# Side-chain mutations in a minibinder against RimM

A protein surface that mixes hydrophobic side chains, charged groups and exposed backbone poses a chemical problem: a partner must cover the nonpolar parts while compensating polar groups for the water they lose. The target here was such a surface on ribosome maturation factor RimM from *Trichodesmium erythraeum*, and the partner was an 80-residue minibinder. The structures and binding effects, however plausible, were computed rather than measured.

Target sequence: MSEWIEIGKIVAPQGLKGDLRVYPSSDFPERFTEPGKRWLLSPGQVEPISIELLSGRYVPGKGLYVIELAGIKSRQQAEALRNSQLLIEKGDRPQLEADEFYVPDLIGLTVINQLNGKTIGKVINIIFAGNDLLEVEKISTDTPVISEVVENNLPSKSKRSRDTKNQKKNQSPPSKKILIPFVKEIVPIVNFEQSIIEITPPDGLIDL

Starting binder: RYRIRKLNLTPREIKLMFEFLRLGAETEVRKKGDYYFVEVWFKGKLIDSKRFPEDSSENDIKNFIASVFFEKILPAELNQ

Co-folded model of the target and the binder:
Amino acid sequence: MSEWIEIGKIVAPQGLKGDLRVYPSSDFPERFTEPGKRWLLSPGQVEPISIELLSGRYVPGKGLYVIELAGIKSRQQAEALRNSQLLIEKGDRPQLEADEFYVPDLIGLTVINQLNGKTIGKVINIIFAGNDLLEVEKISTDTPVISEVVENNLPSKSKRSRDTKNQKKNQSPPSKKILIPFVKEIVPIVNFEQSIIEITPPDGLIDL
Amino acid sequence: RYRIRKLNLTPREIKLMFEFLRLGAETEVRKKGDYYFVEVWFKGKLIDSKRFPEDSSENDIKNFIASVFFEKILPAELNQ
């Protein structure tokens, strides 16, 4: 249908040299920082126009990016772009090798144990330390029955439970998190169309 | 940094990583006033510790913990 993906909206000029503040609608920072072709769609227009992104940076605490577009060299020119949509073509991200993945695309995928078909949880983070790991938050138990038991059993624990270490782990509602090595033997399938990752975990990986 | 790759690890490396992740490592995180004090233990031994400012992100602490495994624990275990 549309061959365009909106990644942000120009909300204001920044400074006097044509830089622009962009409110993002994409979770991928590189769409605002890596130089290359982008597209602008002004309000009321039907067709976007091609433009070149020269640079961009995130503004911590503001939730905004400041970008530089080729040909936009003054505050007046930047002001004329207010409320334009910043777009990319659906196919404009660099194509990755088959075993490479964009980190933001992995966040939120549902992790399924391929060996038994059960859902384990969702990817909430990637840990980078030599070998990359998926951090998966296991699905929480519903707790209708468990809540009765927990209520009875935890008065003392809740009263003073030792969570000083924040490792918060314990028990009450804490969702458990597990780390899954991002290696071919353990993660055979990443399926973006279905928003799932299938794993073949070694014994013991999932139960804690 | 914004891309990752699935890796091929040896069975021994996978086993050691599993032992670290599931059975053999502990971390202790304590807040002391204006900082967090983080210790990483493996097989009953303190391997490393670090102080983090109170405003450090949770990811900074997690990244430290994982780096201790890959930089200190894994090499030591592979060399025996």

Each mutant was built on the best design so far and compared with it. Residues belong to the binder unless marked as the target's.

## E58W/A66Y

E58 and A66 lay in helix 2, with unknown contacts because the starting binder could not be placed reliably on RimM. The mutant was predicted to bind about as strongly as the start. Its placement was also uncertain, and neither aromatic residue was kept.

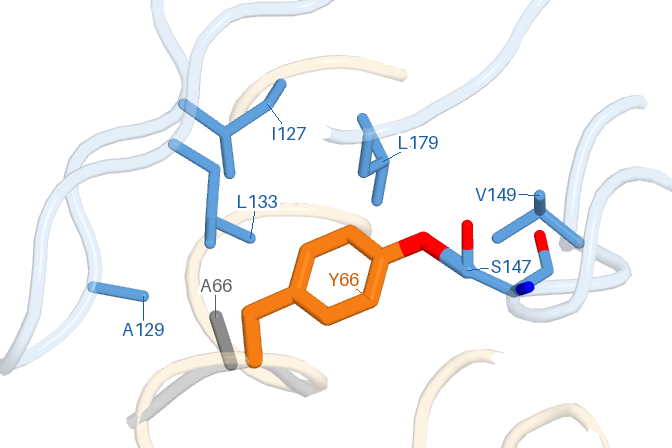
A66Y near target I127, A129 and L133, with the old binder laid onto the new pose (old side chain gray, new orange, target residues blue). Here and below, any dashes link polar atoms that lie close in one sampled model; some don't hold up in repeat predictions, and the text doesn't count them.

## F18Y/R22S

These mutations added a hydroxyl and removed a charge in helix 1, at positions without assigned partners. The predicted outcome for target engagement was essentially no change. No dependable binding mode emerged, and the start was retained.

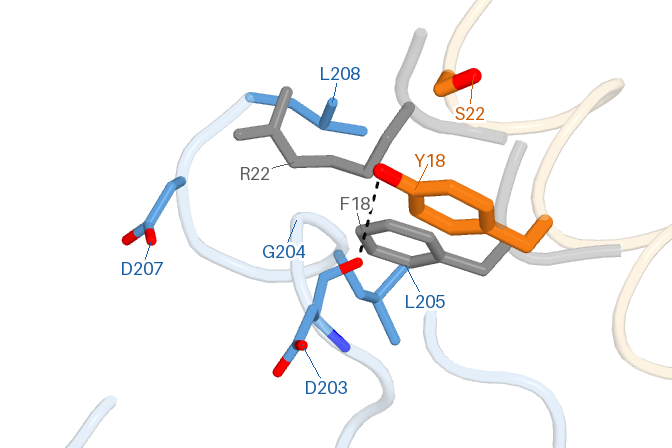
F18Y/R22S near target G204, L205 and D207.

## K6I/E26K

K6 sat in a loop and E26 in strand 2, both with undetermined contacts. The mutant was expected to keep roughly the starting affinity and was set aside. It did adopt a defined pose: I6 formed a backbone hydrogen bond with target D99 and lay against target D99, F101, F182, V183, K184 and V187, while K26 grazed target N153. These contacts did not explain the unchanged ranking.

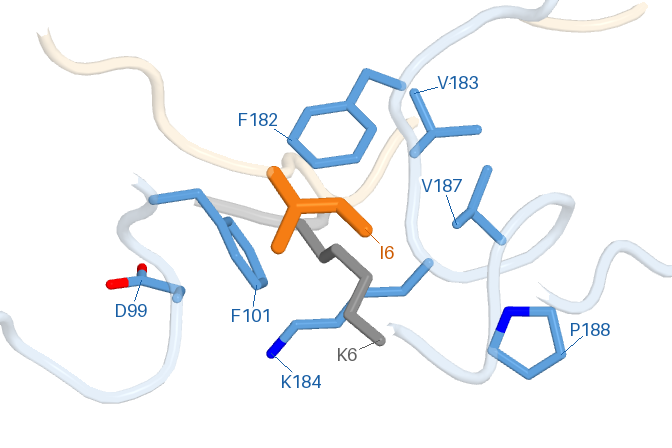
K6I among target D99, F101, F182 and V187.

## I4F/A66K

I4 in strand 1 and A66 in helix 2, neither with known partners, were both enlarged. Relative to the start, the computed binding outcome was a loss, and the pair was dropped. Without a reliable pose, the cause remained unclear.

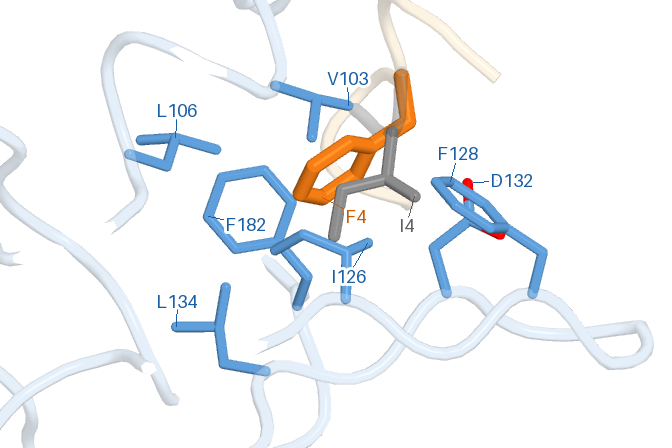
I4F near target L106, I126 and F128, with the old binder laid onto the new pose.

## R5H/M17Y

Rings replaced the flexible side chains of R5 in strand 1 and M17 in helix 1, whose contacts were likewise unresolved. The modelled interaction was weakened, so the start stood. No trustworthy structure was available to explain why.

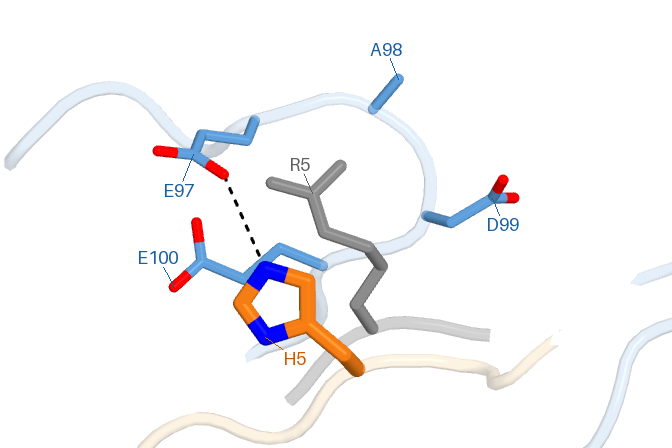
R5H beside target E97, D99 and E100.

## R22K/V29L

These conservative mutations fell in helix 1 and strand 2, where the original contacts were unknown. The mutant was predicted to bind about as well as the start and was not kept. K22 rested against target L208, and L29 only brushed target S156, K157 and K159, perhaps too lightly to matter.

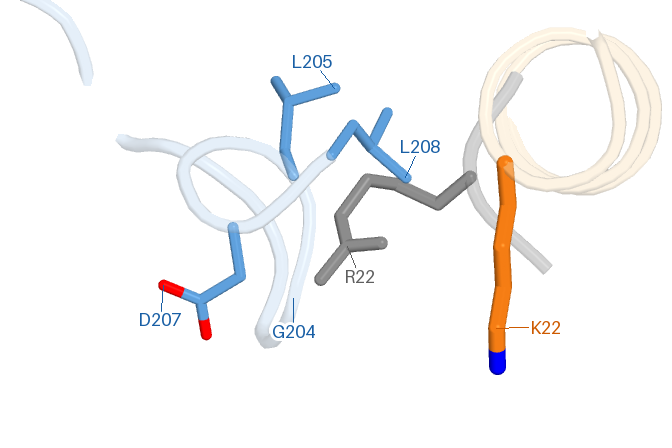
R22K near target G204, D207 and L208.

## M17L/V29A

M17 in helix 1 and V29 in strand 2, again without defined partners, received shorter side chains. Predicted engagement showed little change. The binder's position stayed uncertain, and the start remained the best design so far.

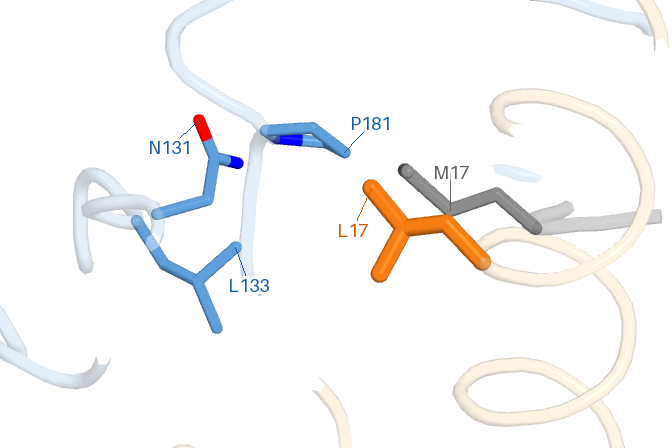
M17L near target N131, L133 and P181.

## F20L

F20 in helix 1, with no assignable contacts, became a smaller aliphatic residue. The mutant was predicted to gain a great deal of affinity and was carried forward. The complex now had a defined pose, yet L20 made no consistent contact with RimM. The effect was therefore probably indirect: leucine may have fitted better within the binder, helping to position its binding surface.

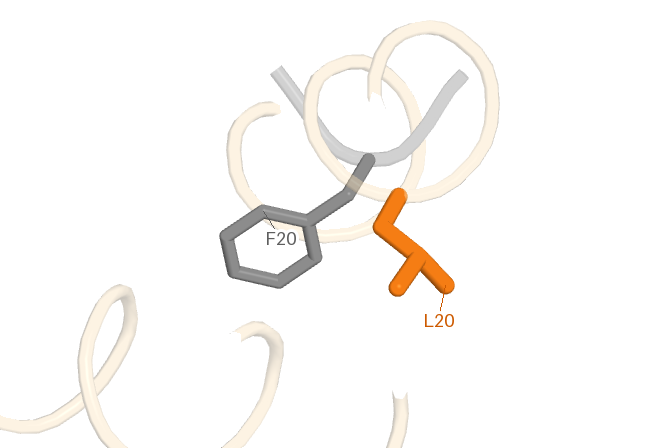
F20L, with no target residue close enough to be drawn.

## L7E

Loop residue L7 packed against target N131 and shared backbone hydrogen bonds with target F182 and K184. Compared with the F20L design, the computed outcome was a large loss, and leucine was retained. The mutant could no longer be placed reliably. A carboxylate was plausibly costly to bury here and may have disrupted the backbone pairing.

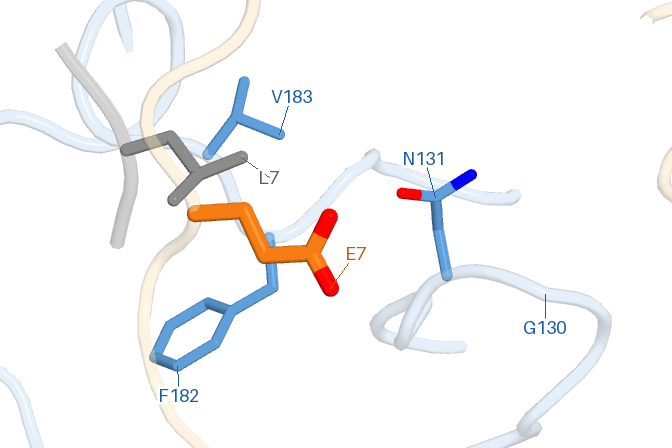
L7E near target N131, F182 and V183.

## L9R/F18V

Loop residue L9 touched target V183, while F18 in helix 1 covered target G204, L205 and L208. The modelled interaction was strengthened, and both mutations were kept.

R9 preserved the contact with target V183, hydrogen-bonded to target N131 and made a backbone hydrogen bond to target E185. V18 met target P202, G204 and L205. Elsewhere, R22 gained a hydrogen bond to the backbone of target G204 and N63 reached target F128, whereas K6 lost its bond to the backbone of target P188, and F70 and E71 left target A129. Added polar bonding and a reseated helix may both have helped, but neither mutation was tested alone.

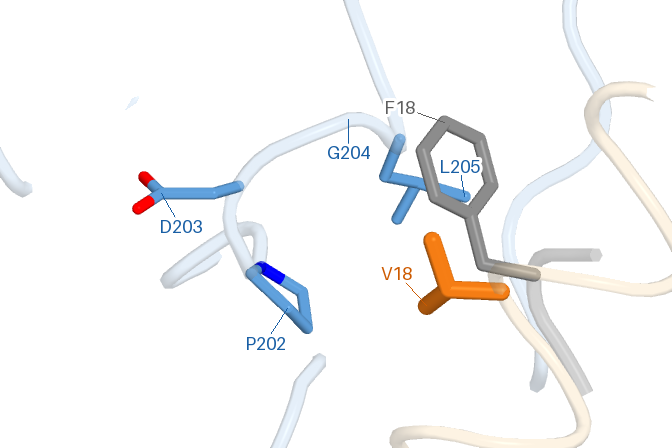
F18V near target P202, G204 and L205, with the old binder laid onto the new pose.

## K6I/L23G

K6 lay against target F101, F182, V183, K184 and V187 and hydrogen-bonded to the backbones of target D99 and V187. L23, in another loop, had no persistent target contact. The predicted outcome for engagement was an improvement, and the pair was carried forward.

I6 gave up the bond to target V187, kept the other interactions and added packing against target D99. G23 stayed clear of RimM, K62 gained contact with target L154, and S67 left target A129. Isoleucine may have suited this largely nonpolar patch, or glycine may have eased a turn. Since K6I brought no gain alongside E26K in the starting background, its own contribution remained uncertain.

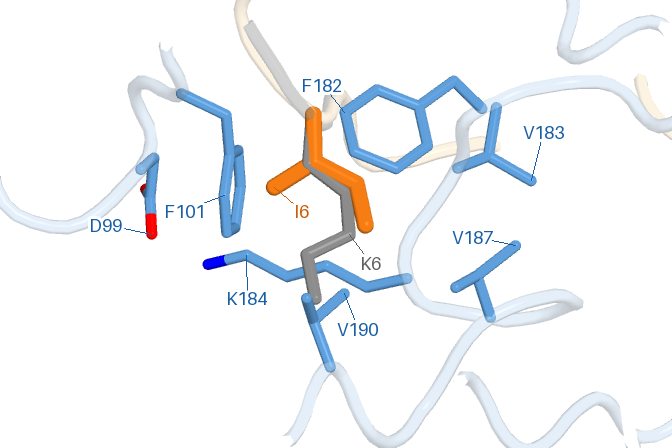
K6I among target F101, F182, V183 and V187.

## R5F

R5 in strand 1 lay along target D99 and E100, forming a salt bridge with the latter. The mutant was expected to keep about the affinity of the best design so far and was not adopted. F5 covered the same residues, suggesting that the salt bridge added little or that ring packing offset its loss.

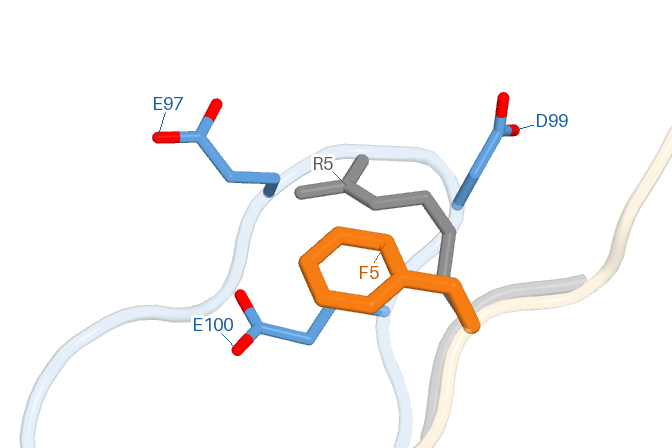
R5F beside target E97, D99 and E100.

## R9H/V18A

R9 engaged target N131, V183 and E185, and V18 touched target P202 and L205. Against the best design so far, the computed outcome was a loss, and the pair was discarded.

H9 still reached target N131 and V183 but lacked the backbone bond to target E185, and A18 touched only target P202. M17 and L21 gained contacts with target V183 and L205, respectively. However, I4 left target D132, and L7 lost both target N131 and its backbone bond with target F182. Either shorter side chain could have loosened the neighbouring interface.

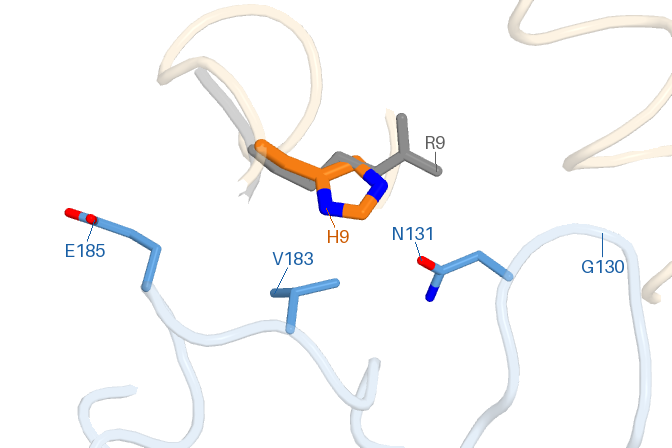
R9H near target N131, V183 and E185.

## K62G

K62 in helix 2 packed against target I127 and L154 and formed a salt bridge with target E135, although it also approached the like charge of target K177. The modelled interaction was weakened, so lysine stayed. G62 had no lasting target contact, N63 left target F128, and F70 left target N131. New contacts of L21 with target L133 and E71 with target A129 apparently did not compensate. Lost packing, lost charge pairing and glycine's poor helix propensity may all have contributed.

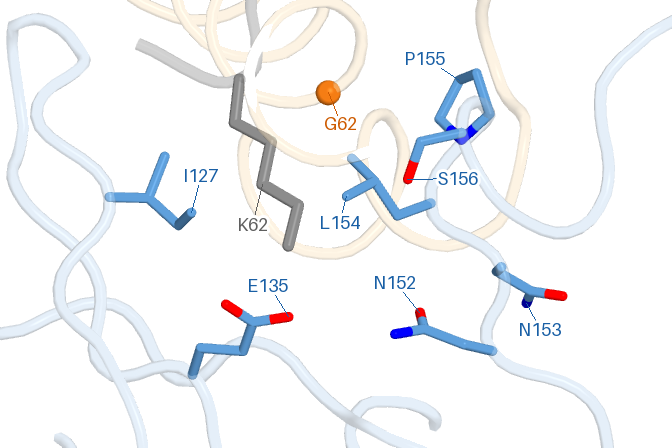
K62G near target I127, E135 and L154.

## F70A

F70 in helix 2 rested against target N131 and L133. The mutant was predicted to lose much of its affinity and was rejected. A70 reached only target G130, suggesting that a methyl group could not fill the space the ring had occupied.

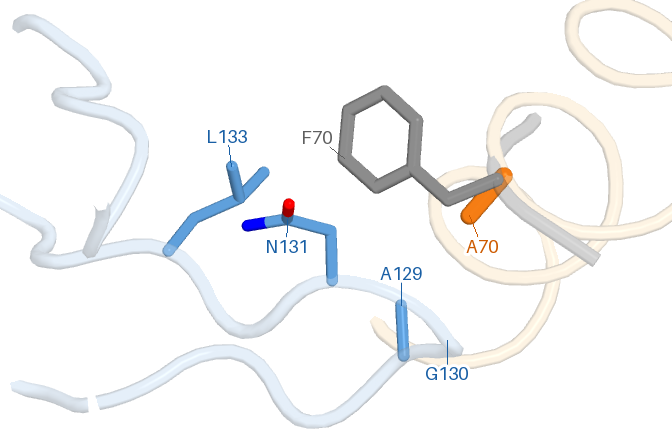
F70A near target G130, N131 and L133.

## R22K/F69D

R22 in helix 1 lay against target G204, hydrogen-bonded to its backbone and formed a salt bridge with target D207. F69 in helix 2 only skimmed target P155. The mutant was predicted to bind far more weakly than the best design so far and was dropped.

K22 kept only the packing against target G204, and D69 grazed target G130. I4, L7 and I14 lost contact with target D132, N131 and P202, respectively. R22K had been tolerated with V29L, albeit in the starting background, so aspartate may have disturbed the binder's hydrophobic interior. The lost arginine bonds could also have mattered.

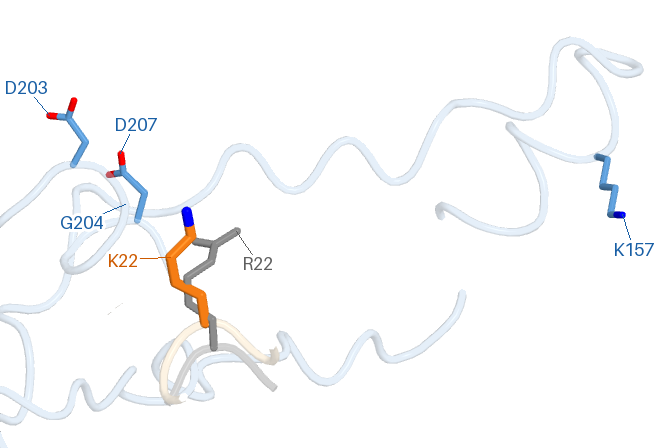
R22K near target D203, G204 and D207.

## K6I/L9R/F18V/F20L/L23G

The best design overall combined these mutations and was predicted to bind far better than the start, with a confidently modelled interface.

Final binder: RYRIRILNRTPREIKLMVELLRGGAETEVRKKGDYYFVEVWFKGKLIDSKRFPEDSSENDIKNFIASVFFEKILPAELNQ

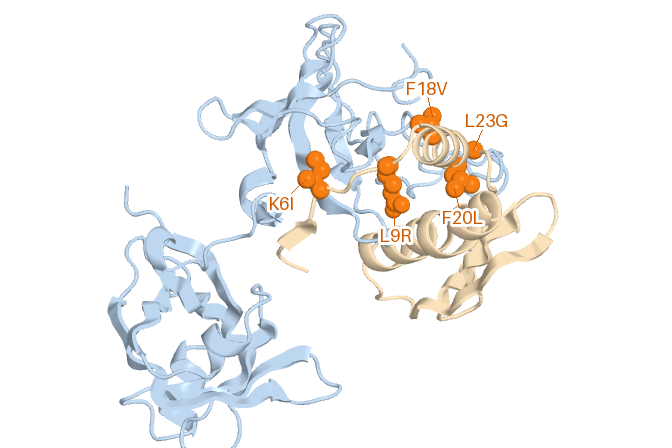
The final complex, with the target pale blue, the binder pale orange and side chains that differ from the start as orange spheres.

The predictions favored an extended N-terminal segment whose backbone paired with the target through Y2, I4, I6 and L7, with aliphatic side chains at positions 4, 6 and 7. Arginine at 9, bonding to target N131, was favored together with valine at 18, against target P202 and L205. In the same helix as V18, R22 reached target G204 and D207. Helix 2 was best served by lysine at 62, near target E135, and a large hydrophobic ring at 70, against target N131 and L133. Position 5 accepted either arginine or phenylalanine. Away from the interface, leucine was strongly preferred to phenylalanine at 20, and glycine at 23 was favored in combination with I6.

The predictions disfavored an acidic residue at 7 and truncation at 62 or 70. They also disfavored I4F/A66K, R5H/M17Y, R9H/V18A and especially R22K/F69D, each judged only as a pair.